Stepwise changes to a nanobody designed against Immunity protein 50

The target is Immunity protein 50 from Flavobacterium, or possibly one domain of it: MTFNNLKVEKIELFDSNEGEITFTNQNGKQIEAFFWGEKFEIEKRYLVEFSSLDYPLDWSVIFSENKQNLKSLIPENRLCSYLAYGQIKSINPTIVDFGDIVMEINLPTNDEKVIGEYIYWKIDRLDILNIKSCT

The starting nanobody, numbered sequentially along its chain, is: QVQLQESGGGLVQPGGSLRLSCAASGRTLSDYPASWFRQAPGKEREFVAVALNKGDITFYADSVQGRFTVSRDDAKNTVYLQMNSLKPEDTAVYYCAIEEPVGGRRTRLYWGQGTQVTVSA

Here is the predicted structure of the unmutated complex.
């Protein structure tokens, strides 16, 4: 499980059940994600597990585009979409540290040699998978 | 100028094994990820396995994990697919491919002509 300790900064509803939520992590970075059905309170802290709708990528792009060994999410002009730069921390499941968040990605492997590799990932929409209240 | 030639396909009984080979010319395989895909009748081509061009790192589709092994012999400019515990669902034309980066997060794929694998009860 890959929970992130985040504070709710802003909630923007698109309709009665879904919208965009802005979190602030413990380093002061803002993360925007799509939610549907979850209820949040502004200024409250949650343990948040993310999922994503991912843009299909070729292997050479995944393993060659993070040339500077970055850990960051770079927002794009679309709802909760990111150019994502991270480091694989573990496998089964594949967990990546993107600096701003840690999350599981759909890149399954049993090959331990991949641990520590820096990758590029393209998130079409960052979603909330699970939440827990910190209090 | 890039040519990929698969071989080693054939007819095999369930539970059997086959080893596919893909020989490359016009490119040096050690410069690129090398992949296997397959296409069953009436289905879209699907990813099977890849051997990265660094660290001997490999990835497999869930459906073949633990049964298939991809490897490469860069001295022979060849990539292999060892297929064990074959099932009728593995029946397909198998293709090898390499991914050449062309800049701007884009790649060009080069494909072989395919080799037929048939697993019949």
């Amino acid at each position: 499980m890959t929970f992130n300790n985040l504070k709710v900064e802003k909630i923007e509803l698109f309709d009665s059940n879904e919208g965009e939520i802005t979190f602030t992590n413990q380093n002061g970075k803002q993360i925007e994600a799509f939610f549907w059905g979850e209820k949040f309170e502004i200024e409250k802290r949650y343990l948040v597990e993310f999922s994503s709708l991912d843009y299909p990528l070729d292997w050479s792009v995944i393993f060659s585009e993070n040339k500077q060994n970055l850990k960051s999410l770079i927002p794009e002009n679309r709802l909760c979409s990111y150019l994502a730069y991270g480091q694989i921390k573990s496998i089964n499941p594949t967990i990546v540290d993107f600096g701003d968040i840690v999350m599981e990605i759909n890149l399954p492997t049993n090959d331990e040699k991949v641990i520590g590799e820096y990758i590029y990932w393209k998130i079409d929409r960052l979603d909330i998978l699970n939440i827990k209240s910190c209090t | 100028q890039v040519q990929l030639q698969e071989s080693g396909g054939g007819l095999v009984q369930p539970g059997g094994s086959l080893r596919l080979s893909c020989a490359a010319s016009g490119r040096t395989l050690s410069d690129y990820p090398a992949s296997w895909f397959r296409q069953a009748p009436g289905k879209e081509r699907e990813f099977v396995a890849v051997a990265l061009n660094k660290g001997d790192i490999t990835f497999y589709a869930d459906s073949v994990q633990g049964r298939f092994t991809v490897s490469r012999d860069d001295a022979k400019n060849t990539v292999y697919l060892q297929m064990n515990s074959l099932k009728p669902e593995d029946t397909a034309v198998y293709y090898c491919a390499i991914e050449e980066p062309v800049g701007g997060r884009r790649t060009r794929l080069y494909w072989g002509q395919g080799t037929q694998v048939t697993v019949s009860a």

All structures and effects described here are predictions, computed and judged at the binding interface rather than measured.

The first step is T107A, in the binder's CDR3, where Thr107 lies against the target's Asp58 and forms a hydrogen bond with it. The calculation favors the change, and it is carried forward. Ala107 still rests against Asp58 without that bond. Elsewhere, the binder's Pro101 gains contact with the target's Ser60, while its Asp56 loses a backbone hydrogen bond to the target's Lys113. The hydroxyl seems dispensable, and a smaller side chain may let the loop settle more comfortably.

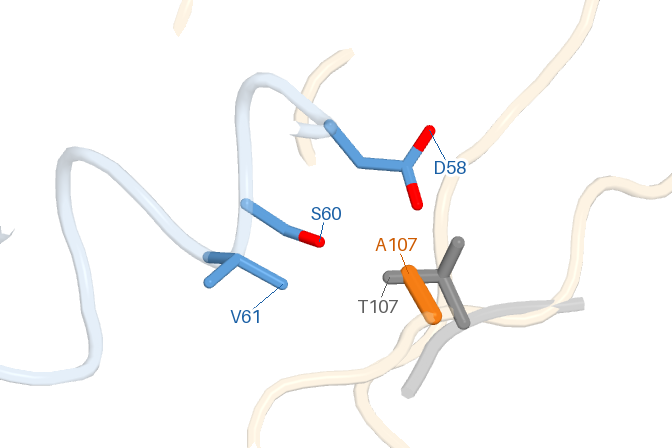
T107A beside the target's Asp58, Ser60 and Val61, with the old side chain gray, the new one orange and target residues blue. Throughout, dashed lines are the polar contacts of just the one model drawn; only those that persist from model to model count as bonds in the text.

Next comes V50R, in CDR2, replacing a valine that sits against Trp59 in a helix of the target. This is strongly disfavored, and the variant cannot be placed on the target with confidence. A long, charged arginine probably fits poorly where a compact hydrophobic group meets the tryptophan ring. Val50 stays.

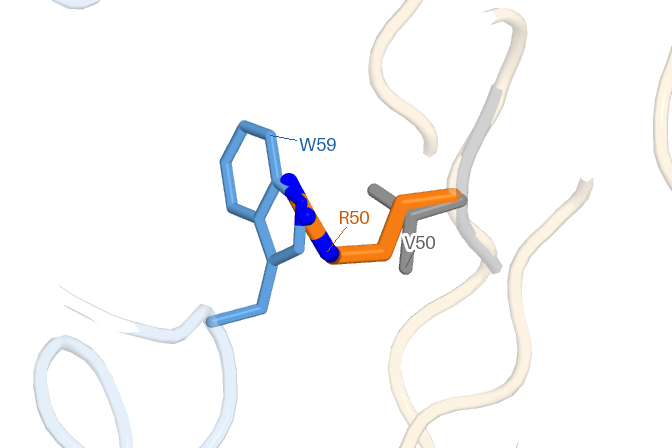
V50R near the target's Trp59, with the variant overlaid on the earlier design's pose.

L52V/F59W alters two other CDR2 residues. Leu52 touches the target's Phe63, and Phe59 nestles among its Trp59, Phe63, Leu107 and Thr109. The pair fares far worse in the calculation than the best design so far and is dropped. No reliable complex emerges. Shortening the leucine could leave a gap and enlarging the ring could crowd its neighbors, but the two effects cannot be separated.

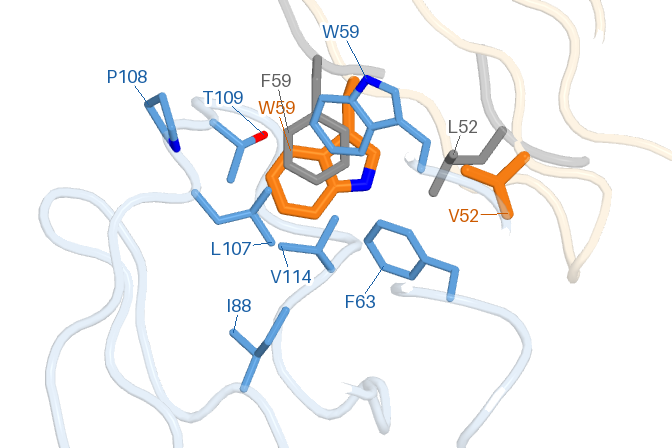
L52V/F59W among target residues including Trp59, Phe63, Leu107 and Thr109.

The following step, K54Q/I57F, is also in CDR2. Lys54 forms a salt bridge with the target's Glu117 and a hydrogen bond to the backbone of its Phe63, while Ile57 lies across the target's Lys113, Val114 and Glu117. The calculation is essentially indifferent, and neither change is kept. Gln54 only grazes the lysine's partners, whereas Phe57 covers the same residues as the isoleucine. Nearby, the binder's Phe47 and Phe59 gain contacts, though Phe59 leaves the target's Leu107. Either the salt bridge matters little or the altered packing offsets its loss.

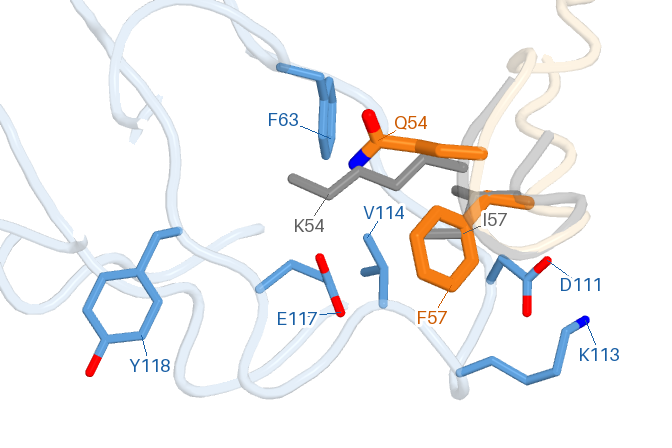
K54Q/I57F with the target's Phe63, Lys113, Val114 and Glu117.

R105N/L109H returns to CDR3. Arg105 reaches the target's Glu65, Leu83 and Tyr120, forming a salt bridge with Glu65 and a hydrogen bond with Tyr85; Leu109 only brushes the target's Asp58. This pair is favored by the calculation and joins T107A. Asn105 lies against the target's Tyr55, Leu57 and Tyr120 and hydrogen-bonds to Tyr120, while His109 remains peripheral. The binder's Asp56 also recovers its bond to Lys113. A short amide may suit this tyrosine-lined patch, although neither change is tested alone.

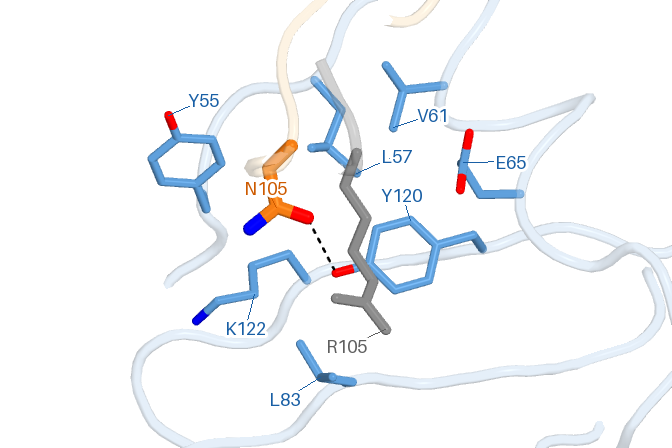
R105N with the target's Tyr55, Leu57, Glu65 and Tyr120.

I57F/E99P/E100P combines the phenylalanine at 57 with two prolines in CDR3. Ile57 contacts the target's Lys113, Val114 and Glu117. Glu99 hydrogen-bonds to the backbone of the target's Trp59 and Ser60 and to the serine's side chain, and Glu100 has only marginal contact with Ser60. The calculation heavily disfavors the set, which yields no dependable binding arrangement and is discarded. Since Phe57 was accommodated earlier, the prolines are the likelier cause: they remove the hydrogen-bonding side chain at 99 and constrain the loop.

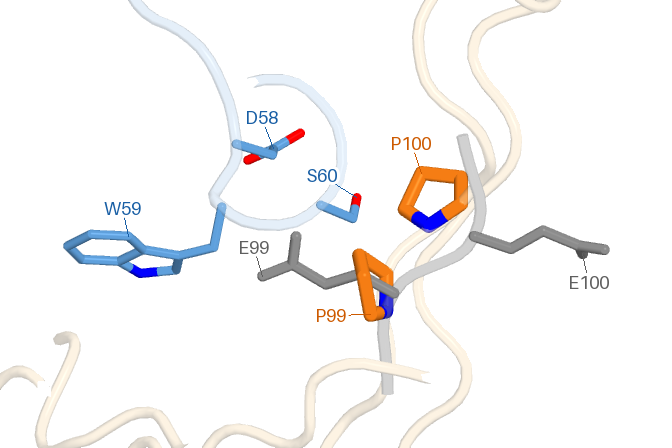
E99P/E100P near the target's Asp58, Trp59 and Ser60, superposed on the earlier design's pose.

In D56V/F59Y/A107S, the binder's Asp56 starts out bonded through its backbone to the target's Lys113, Phe59 occupies the largely hydrophobic patch around the target's Trp59 and Phe63, and Ala107 touches Asp58, now with a backbone hydrogen bond as well. These changes are sharply disfavored and are not retained. The position of the binder becomes uncertain. A branched valine might strain the CDR2 loop, or the tyrosine hydroxyl might be buried without a partner, but no single cause is established.

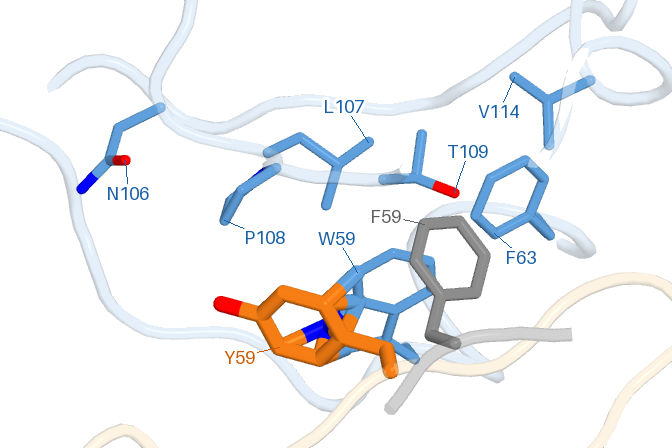
F59Y surrounded by target residues including Trp59, Phe63, Leu107 and Val114.

R106E reverses the charge of a CDR3 residue that only skims the target's Tyr55, Asp58 and Val61. It is neither favored nor disfavored, so Arg106 remains in the best design so far. Glu106 gains a hydrogen bond to Tyr55, while the binder's Ala107 loses its backbone bond to Asp58. The exchange may simply balance out.

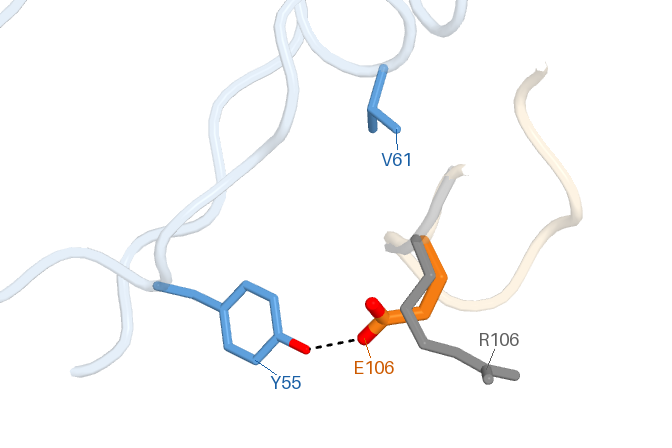
R106E next to the target's Tyr55 and Val61.

P101A/N105G/H109I lies wholly within CDR3. Pro101 touches the target's Ser60, Asn105 contacts its Tyr55, Leu57 and Tyr120, and His109 sits at the fringe of its Asp58. The calculation disfavors the combination, and it is set aside. Ala101 and Ile109 keep their predecessors' contacts. Gly105 gives up the tyrosine patch and, like the binder's Gly104, makes a backbone hydrogen bond to the target's Glu65, while Ala107 loses its bond to Asp58. The missing side chain at 105 is a plausible explanation, though it is not isolated.

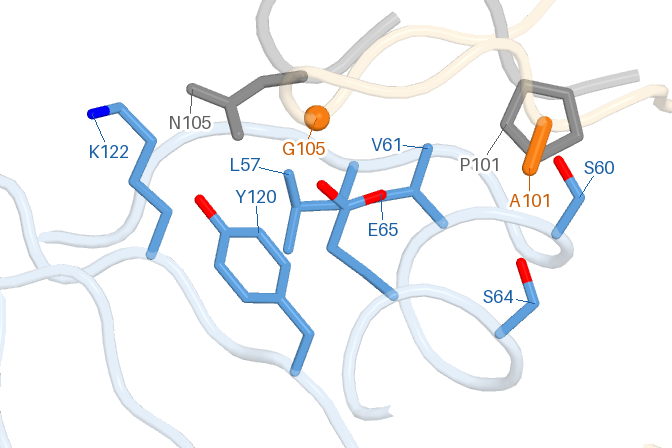
P101A/N105G with the target's Leu57, Ser60, Glu65 and Tyr120.

The next step is E99Q/N105S/A107N. Glu99 bonds to the target's Trp59 and Ser60 but lies near the like-charged Asp58; Asn105 bonds to the target's Tyr120, and Ala107 rests against Asp58. The calculation comes down firmly against this variant, giving no trustworthy complex, and it is abandoned. Glutamine should relieve the repulsion, but any such benefit appears outweighed, perhaps by weaker hydrogen bonds at 99, shorter reach at 105 or crowding at 107.

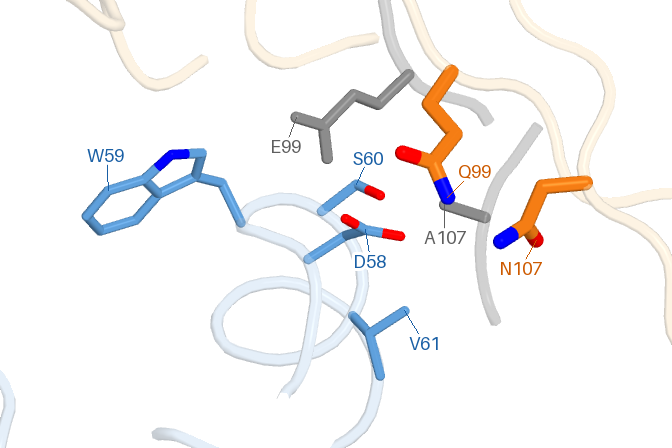
E99Q/A107N near the target's Asp58, Trp59, Ser60 and Val61, laid over the earlier design's pose.

K54W/G55A changes adjacent residues in CDR2, where Lys54 pairs with the target's Glu117 and Gly55 lightly touches its Lys113. The result is disfavored by a wide margin, and both original residues stay. Trp54 lies against Phe63 and Glu117 without a salt bridge, and Ala55 just reaches Glu117. Losing that bridge was tolerated in K54Q/I57F, so the bulk of tryptophan or the loss of glycine's backbone freedom may matter more.

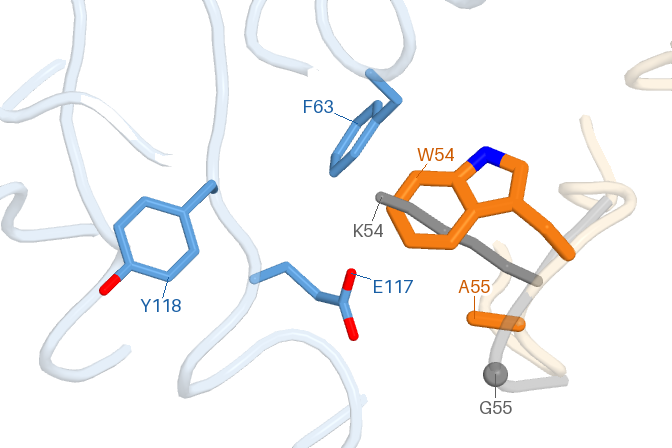
K54W/G55A with the target's Phe63, Glu117 and Tyr118.

D56G/P101A/R106E joins a new change to two already seen. Asp56 leans on the target's Lys113 and bonds to it through the backbone, Pro101 meets the target's Ser60, and Arg106 makes only glancing contacts. Together they are favored, and all three are carried forward. Gly56 preserves the backbone bond, Ala101 touches the target's Val61 as well as Ser60, and Glu106 again bonds to Tyr55 while Ala107 loses its bond to Asp58. Because R106E alone made no difference, the gain probably involves one or both of the other changes, which may let the loops relax against the target.

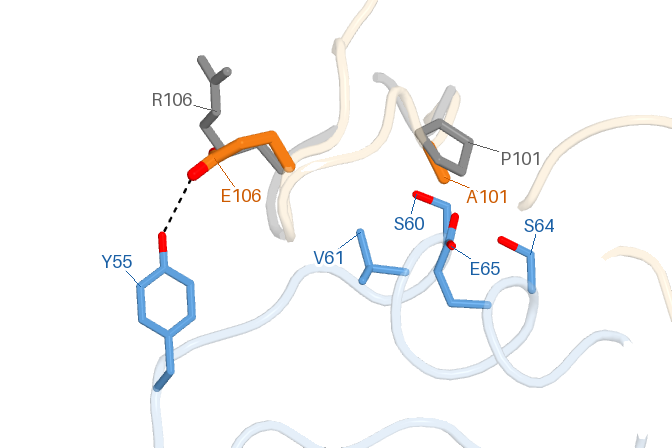
P101A/R106E with the target's Tyr55, Ser60 and Val61.

E99A removes the binder carboxylate that sits near the target's Asp58 and hydrogen-bonds to its Trp59 and Ser60. The change is disfavored by the calculation, so Glu99 is kept. Ala99 scarcely reaches Asp58 and Ser60, and the binder's Ala101 loses contact with Ser60, although His109 gains a hydrogen bond to Asp58. The glutamate's bonds to the start of the helix appear to be worth more than the repulsion costs.

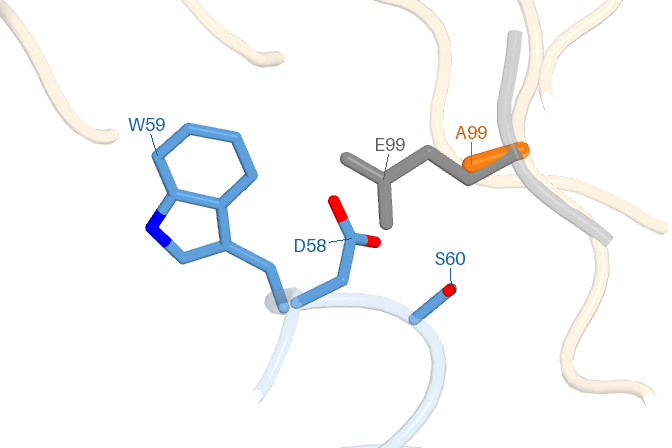
E99A beside the target's Asp58, Trp59 and Ser60.

P33F/N105R enlarges a CDR1 proline that touches the target's Ser60 and restores arginine in place of the asparagine bonded to its Tyr120. The calculation shows no clear preference, and the pair is not adopted. Phe33 reaches the target's Trp59 and Phe63 as well as Ser60. Arg105 returns to Glu65, Leu83 and Tyr120, with a backbone hydrogen bond to Glu65, and the binder's Glu106 loses its bond to Tyr55. Gains and losses may cancel, or both positions may simply be tolerant.

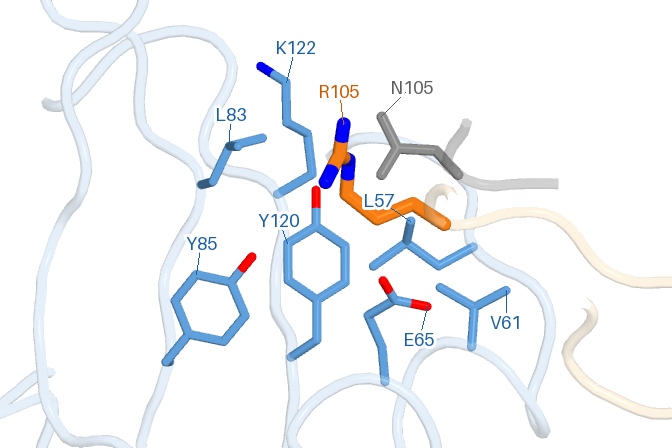
N105R with the target's Leu57, Glu65, Leu83 and Tyr120.

I57E places a carboxylate in CDR2 where isoleucine lies across the target's Lys113, Val114 and Glu117. The calculation strongly disfavors it, and Ile57 stays. No convincing complex is predicted. Despite the nearby lysine, glutamate would probably repel Glu117 and cover Val114 poorly, a reading consistent with the earlier accommodation of hydrophobic phenylalanine.

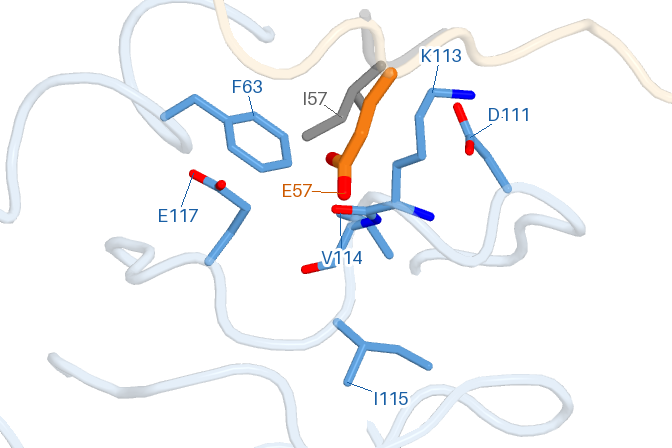
I57E near the target's Lys113, Val114 and Glu117, overlaid on the earlier design's pose.

The best design overall carries D56G/P101A/R105N/R106E/T107A/L109H. It is strongly favored over the starting nanobody, and its interface is predicted with confidence.

Its sequence is: QVQLQESGGGLVQPGGSLRLSCAASGRTLSDYPASWFRQAPGKEREFVAVALNKGGITFYADSVQGRFTVSRDDAKNTVYLQMNSLKPEDTAVYYCAIEEAVGGNEARHYWGQGTQVTVSA

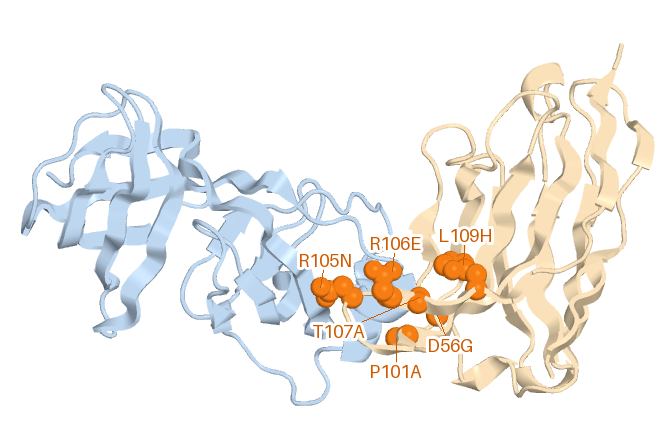
The whole final complex, with the target pale blue, the binder pale orange and side chains that differ from the start as orange spheres.

Against this target, the predictions favor a closely fitted hydrophobic core in which the binder's Phe47, Val50, Leu52 and Phe59 cover the target's Trp59, Phe63 and Leu107, with a hydrophobic residue at 57 over its Val114. Around this core, binder positions 56 and 58 make backbone hydrogen bonds to the target's Lys113 and Asp111, and Lys54 pairs with its Glu117, though that salt bridge may be replaceable.

In CDR3, the predictions favor glutamate at 99 to bond with the target's Trp59 and Ser60, alanine over threonine at 107 beside its Asp58, and probably a side chain at 105 that reaches its Tyr120. Position 106 accepts either charge. The clearest things to avoid are arginine at 50, glutamate at 57 and truncation of Glu99 to alanine. Larger or more polar rings at 59, tryptophan at 54 and prolines at 99 and 100 also call for caution, although they are disfavored only in combination with other changes.